Designing a minibinder for a DUF6916 protein from Nocardioides

The target is a DUF6916 domain-containing protein from Nocardioides, and the sequence used may be just one domain of it. Its binding site consists mostly of strands, with a few loop residues.

Target sequence: MTEWLTHDDFAGLVGDGFDLVLPDGEVLALTLAQAALSPQVGGAGPDGTPRQQFSLLFHGPVAPVLPQATRTLRHARLGTFETFLVPVGPRGDVMQYEAVYA

Starting design, a 91-residue helical minibinder: SISAELDRALDILGQALAMANKLIDRIKFQGERTEFAIQTLMDVVEFAREQIEEAERLLAALDPDHPDYERFRNDLAEFKAKYRRILERLQ

Modelled complex:
């Protein structure tokens, strides 16, 4: 499991599928639509190096809408990680979900 | 372990606080003042408050001689200050 994720870990994965693992074991398919770097510097990482703030935008099924919560995500390269994921509204035939890392 | 739970709680708290600030920016400066956006922000702020209480509980249960105790205490204090600033932005 990757503990310290940065924008660089996600930038090459835009367009990739991510599995959202629900508590009952069901998997919801998400697609990473955008990884956006913020000019703001976030907190220091484990070695004291600051992580630049970034956001991830995911597309998922338009229904059901998952309420905001800490979610378990899975990707073939990144492994399993937890993120605070927030529904930010439908767009066309998808629901948009966002995470912000700082 | 208590320390592993505290690490996780603080990581999630940091993410929630960053999300709250981003949602405030959208509402205040990008004009996204829909009922959905405001409710989402309020839910994130409430979640952050709950995560602070959880982190406080875990810190209180952690052995004060744990080698990371002071780091956890300082990180939590910093997040509590950020939470207070978020509340000021909502006024």
């Amino acid at each position: 499991m990757t503990e310290w994720l940065t924008h660089d870990d996600f930038a090459g994965l835009v367009g990739d599928g991510f599995d959202l693992v629900l508590p009952d074991g069901e998997v919801l398919a998400l697609t990473l639509a955008q990884a956006a770097l913020s000019p703001q510097v976030g907190g220091a990482g484990p070695d004291g190096t600051p992580r630049q703030q970034f956001s991830l935008l995911f597309h998922g099924p338009v229904a059901p809408v998952l309420p905001q919560a800490t979610r378990t995500l899975r990707h073939a390269r990144l492994g399993t990680f937890e993120t605070f994921l927030v529904p930010v509204g439908p767009r066309g035939d998808v629901m948009q979900y966002e995470a912000v890392y700082a | 372990s208590i320390s592993a739970e505290l690490d996780r709680a603080l990581d999630i708290l940091g993410q929630a606080l960053a999300m709250a600030n981003k949602l405030i920016d959208r509402i205040k400066f990008q004009g996204e003042r829909t009922e959905f956006a405001i409710q989402t922000l309020m839910d994130v702020v409430e979640f952050a408050r709950e995560q602070i209480e959880e982190a406080e509980r875990l810190l209180a249960a952690l052995d004060p001689d744990h080698p990371d105790y002071e780091r956890f205490r300082n990180d939590l204090a910093e997040f509590k200050a950020k939470y207070r600033r978020i509340l000021e932005r909502l006024q």

The site combines nonpolar target residues such as Phe84, Val86 and Val100 with the charged Arg51, Glu82 and Glu98, and the binder meets it with helices 1 and 2. All structures and outcomes here are computed, not measured. Each variant is compared with the reference, the best design up to that point.

The first variant, F36Y in helix 2, ranks level with the starting design. Binder Phe36 rests against target Pro87, Val88 and Gly89. Tyrosine keeps the Val88 contact and hydrogen-bonds to the Pro87 backbone, apparently an even trade for the packing it gives up. The mutation is not kept.

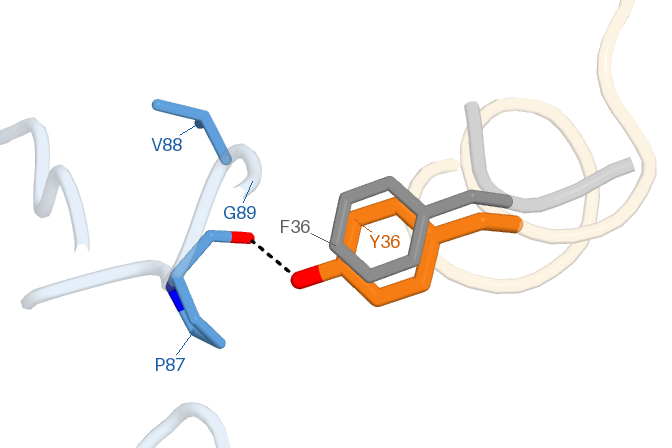
F36Y beside target Pro87, Val88 and Gly89, with the old side chain in gray, the new one in orange and target residues in blue. These views use one predicted model apiece and draw its polar contacts as dashes; the text follows the consensus of the predictions, so the two can differ.

M19E, in helix 1, leaves the score essentially unchanged. The methionine touches target Phe84, Val86, Glu98, Ala99 and Val100. Glutamate loses Phe84 and Ala99 and brings a negative charge close to Glu98. That looks unfavorable, and the contacts do not explain why it is tolerated. The binder keeps Met19.

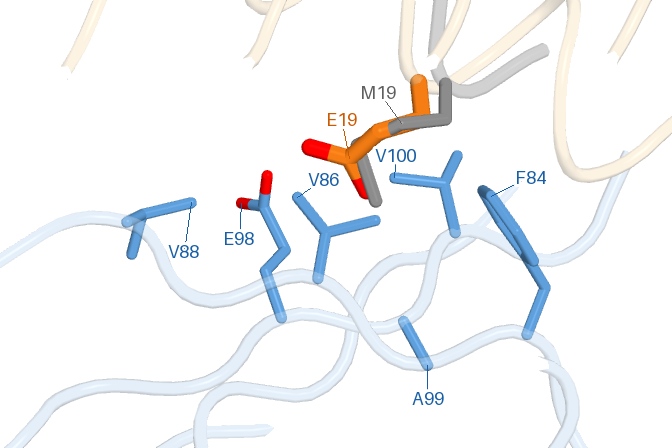
M19E with target Phe84, Val86, Val88, Glu98, Ala99 and Val100.

I12Y and F36W together score below the reference. In helix 1, Tyr12 retains the isoleucine's contact with target Thr70 and adds a hydrogen bond to Glu82, while binder Trp36 touches the same residues as the phenylalanine. Binder Met19 loses contact with target Phe84. The larger rings may shift the fit, but neither can be singled out, and both are dropped.

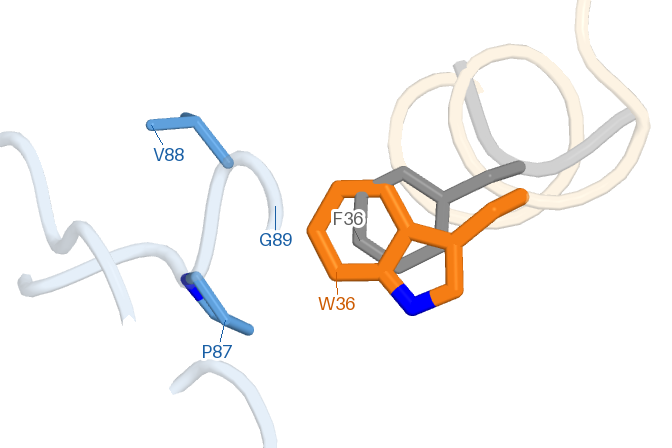
F36W with target Pro87, Val88 and Gly89.

With D43H, in helix 2, the ranking holds steady. Binder Asp43 makes a backbone hydrogen bond to Gln68 in a target loop. Histidine also hydrogen-bonds to Gln68 and lies against it, but the added contact brings no evident gain, so aspartate stays.

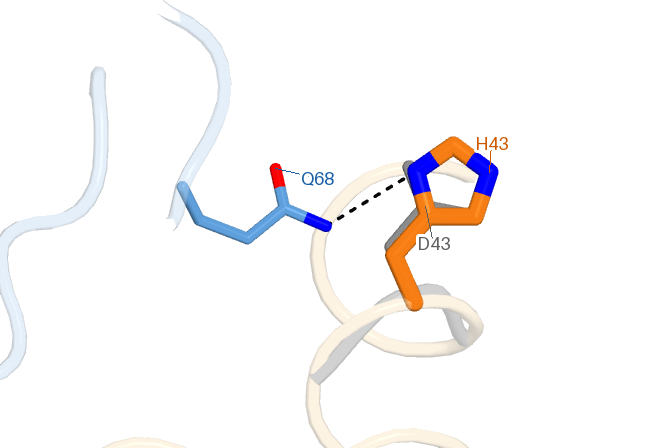
D43H with target Gln68.

The pair I12M and F47S is predicted to stabilize the complex. Where binder Ile12 reaches only target Thr70, the longer, flexible methionine also reaches Glu82 and Thr83. In helix 2, serine preserves the phenylalanine's contact with target Phe84 and adds a hydrogen bond to Gln68. Elsewhere, binder Asp11 gains a salt bridge to target Arg51, and binder Met19 moves off Phe84. Broader packing and new polar contacts plausibly account for the gain, though the two mutations cannot be separated. This variant becomes the reference.

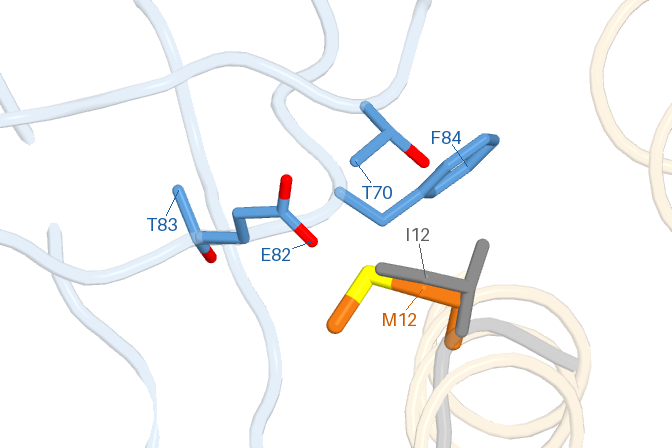
I12M with target Thr70, Glu82, Thr83 and Phe84.

K28R, in helix 1, scores on a par with the new reference. Neither side chain has a lasting contact with the target, and the positive charge is conserved, so the interface probably registers little change. Lysine is retained.

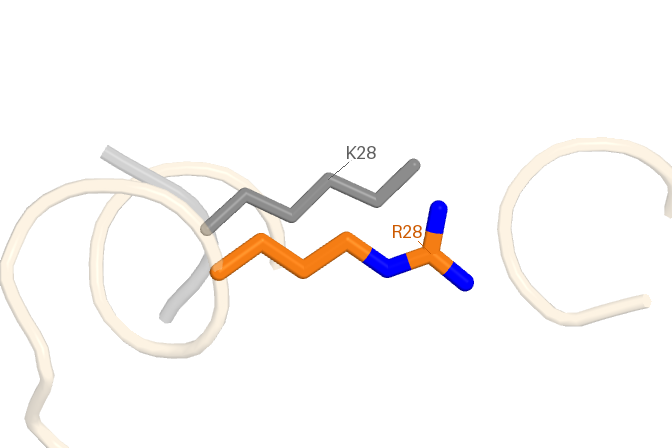
K28R, with no target residue near enough to draw.

F79S, in helix 3, likewise makes no real difference to the ranking. This is a much bigger chemical change, but neither residue engages the target consistently. It is not carried forward.

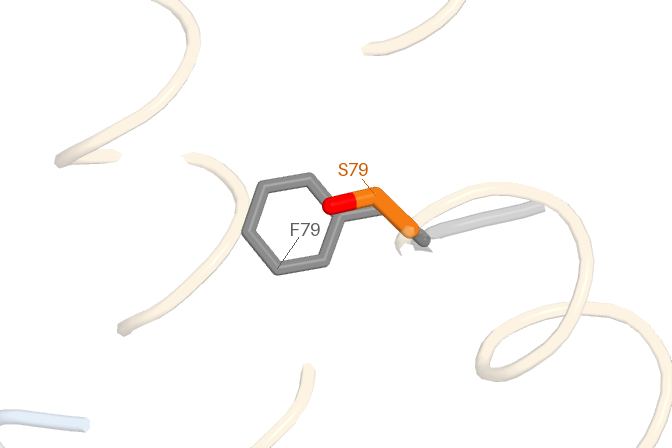
F79S, with no target residue within drawing range.

The K22N variant is predicted to bind more weakly. From helix 1, Lys22 hydrogen-bonds to target Ser55 and lies along Glu98, forming a salt bridge with it. The shorter, neutral asparagine only grazes target Gln53, Glu98 and Val100. The loss of reach and charge is the likely cause, and the mutation is discarded.

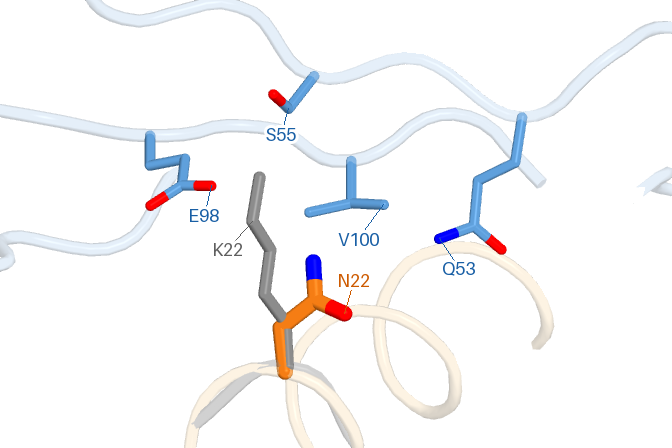
K22N with target Gln53, Ser55, Glu98 and Val100.

Combining Q15Y and S47L gives a variant that ranks far worse. Binder Gln15, in helix 1, hydrogen-bonds to target Thr83 and the Phe84 backbone while touching Phe84 and Tyr101. Tyrosine keeps the packing but neither bond. Binder Leu47 still meets Phe84 but cannot replace the serine's bond to Gln68. Binder Asp11 also loses its salt bridge, and Met12 leaves target Thr70 and Glu82. New contacts from binder Lys22, Phe36 and Thr40 suggest a shifted pose and do not make up the loss. Either mutation could be responsible, and neither is kept.

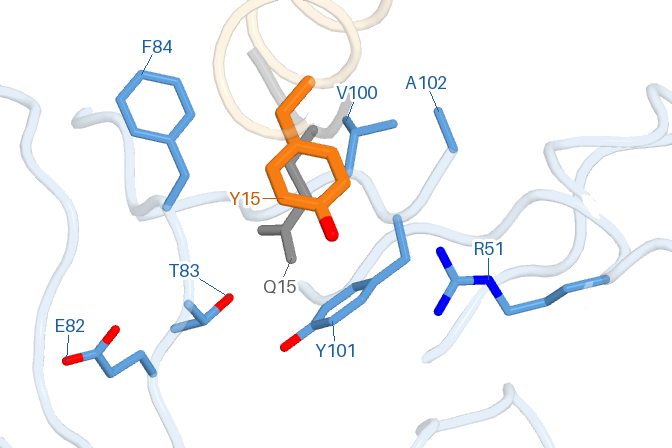
Q15Y with target Arg51, Glu82, Thr83, Phe84, Val100, Tyr101 and Ala102.

Q15V on its own scores far below the reference. Valine touches target Phe84 but loses Tyr101 and both of the glutamine's hydrogen bonds. The same binder Asp11 and Met12 contacts disappear again, despite gains elsewhere that include a salt bridge from binder Glu32 to target Arg91. Since both replacements lack the hydrogen bonds, the glutamine's amide probably holds this part of helix 1 in register with the target strand. Gln15 remains.

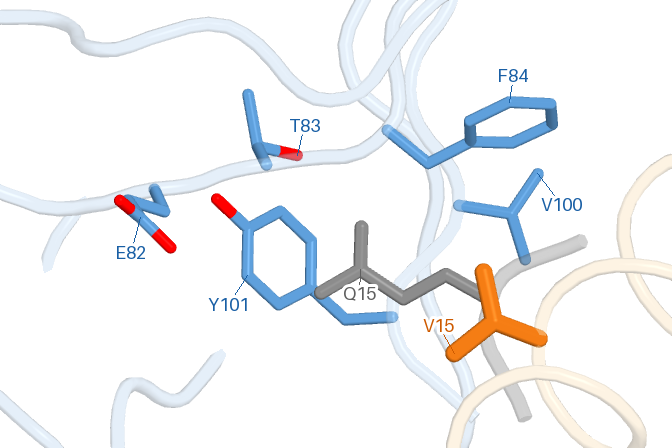
Q15V with target Glu82, Thr83, Phe84, Val100 and Tyr101.

K22G is predicted to destabilize the complex substantially. Glycine gives up the lysine's links to target Ser55 and Glu98 and makes no stable contact of its own. It also tends to weaken helices, which may be why it costs more than asparagine. The reference keeps Lys22.

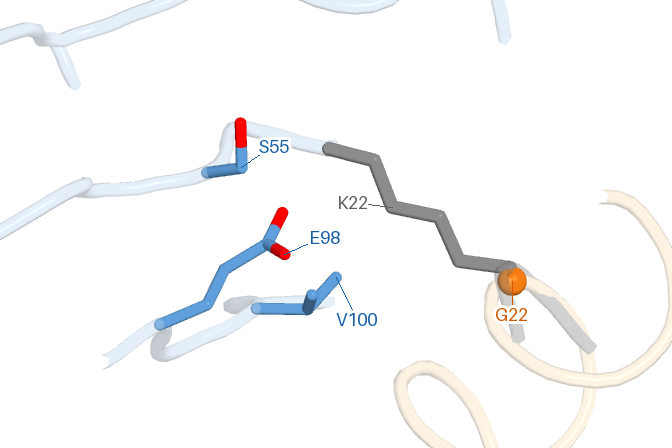
K22G with target Ser55, Glu98 and Val100.

D11E, in helix 1, scores above the reference. Glutamate maintains the aspartate's salt bridge to target Arg51 and also touches target Thr2. Its extra methylene may let it reach the arginine more comfortably, and glutamate generally suits a helix better. This variant is the new reference.

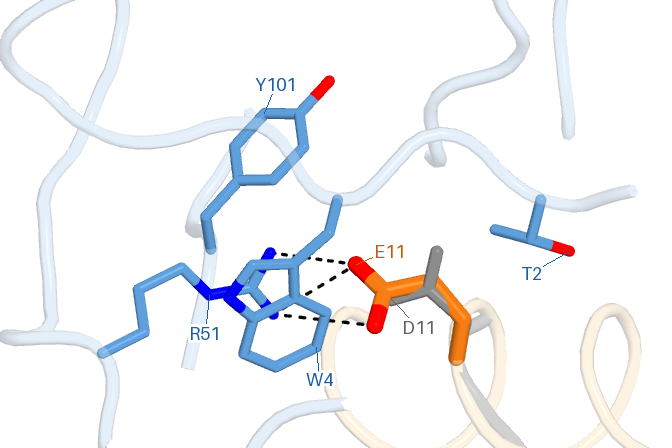
D11E with target Thr2, Trp4, Arg51 and Tyr101.

For A16I, also in helix 1, the result is roughly a tie. Isoleucine sits against target Phe84 as alanine does, while binder Met12 loses its contact with that ring. One contact may simply be growing at the expense of another. Alanine stays.

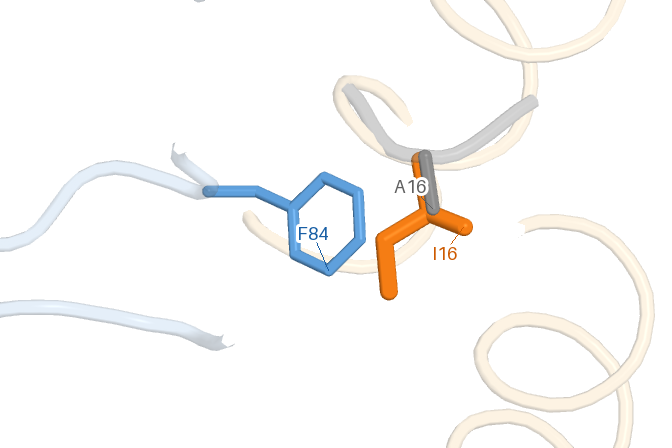
A16I with target Phe84.

A16Y ranks much worse than the reference. Tyrosine also meets target Phe84, but its neighbors suffer: binder Met12 loses target Thr83, and binder Gln15 loses both its hydrogen bond to Thr83 and its contact with Tyr101. The space seems to accommodate isoleucine but not a large ring, which may push helix 1 out of place. The mutation is dropped.

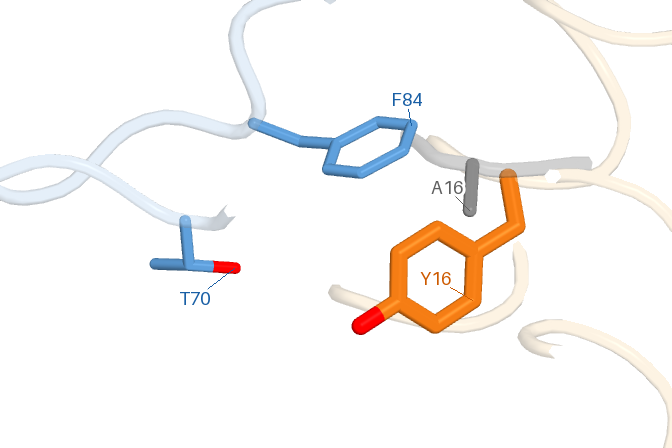
A16Y with target Thr70 and Phe84.

With Q51F, in helix 2, the binder is predicted to bind more tightly. Its Gln51 only brushes target Thr70 and Phe84, whereas phenylalanine settles against Phe84. An aromatic partner probably covers that nonpolar ring better than a polar amide can. The mutation joins the reference.

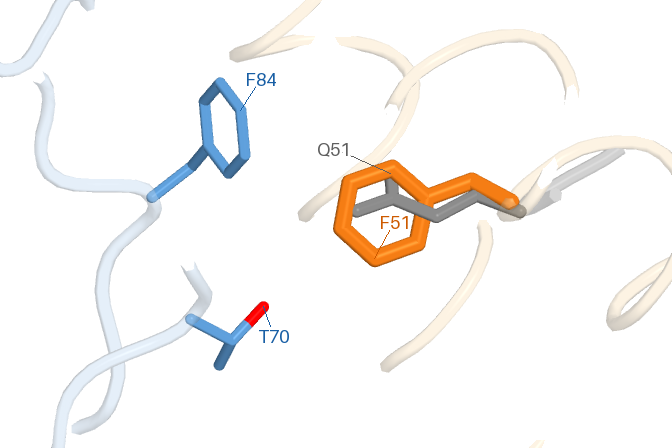
Q51F with target Thr70 and Phe84.

F36Y, made on this updated reference, ranks about the same. This time tyrosine has no persistent target contact in place of the phenylalanine's with Pro87, Val88 and Gly89. The unchanged ranking suggests that this patch contributes little, and the binder keeps Phe36.

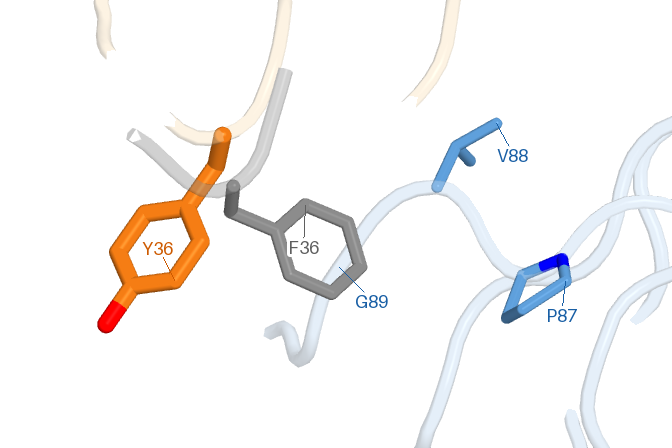
F36Y on the updated reference, with target Pro87, Val88 and Gly89.

The best design overall carries D11E, I12M, F47S and Q51F. It ranks far better than the starting design, and its interface is predicted with confidence.

Final sequence: SISAELDRALEMLGQALAMANKLIDRIKFQGERTEFAIQTLMDVVESAREFIEEAERLLAALDPDHPDYERFRNDLAEFKAKYRRILERLQ

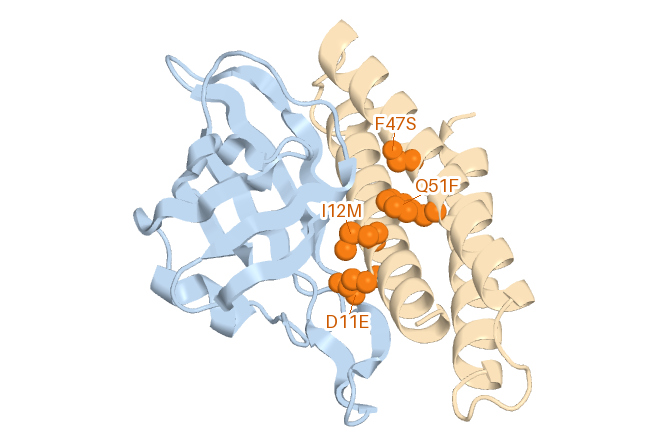
The whole final complex, with the target in pale blue, the binder in pale orange and the side chains that differ from the start as orange spheres.

Against this target, the predictions favor a binder that surrounds Phe84 and secures that patch with well-placed polar contacts. The clearest preferences are glutamine at binder position 15, bonding to target Thr83 and the Phe84 backbone, and a long, positive side chain at 22, where lysine reaches target Ser55 and Glu98. Glutamate is preferred to aspartate at 11, opposite target Arg51. Binder Arg8 and Arg26 add modelled salt bridges to target Glu82 and Glu98, though neither was varied.

Around target Phe84, the predictions favor phenylalanine at binder position 51, alanine or isoleucine at 16, and methionine at 12 together with a small hydrogen-bonding serine at 47, a pair only introduced jointly. Binder positions 19, 36 and 43 touch the target but tolerate the single mutations tried, and changes at 28 and 79, away from the interface, make little difference. The changes to avoid are those that remove the hydrogen bonds at 15, take away the reach and charge at 22, or crowd position 16 with a large aromatic ring.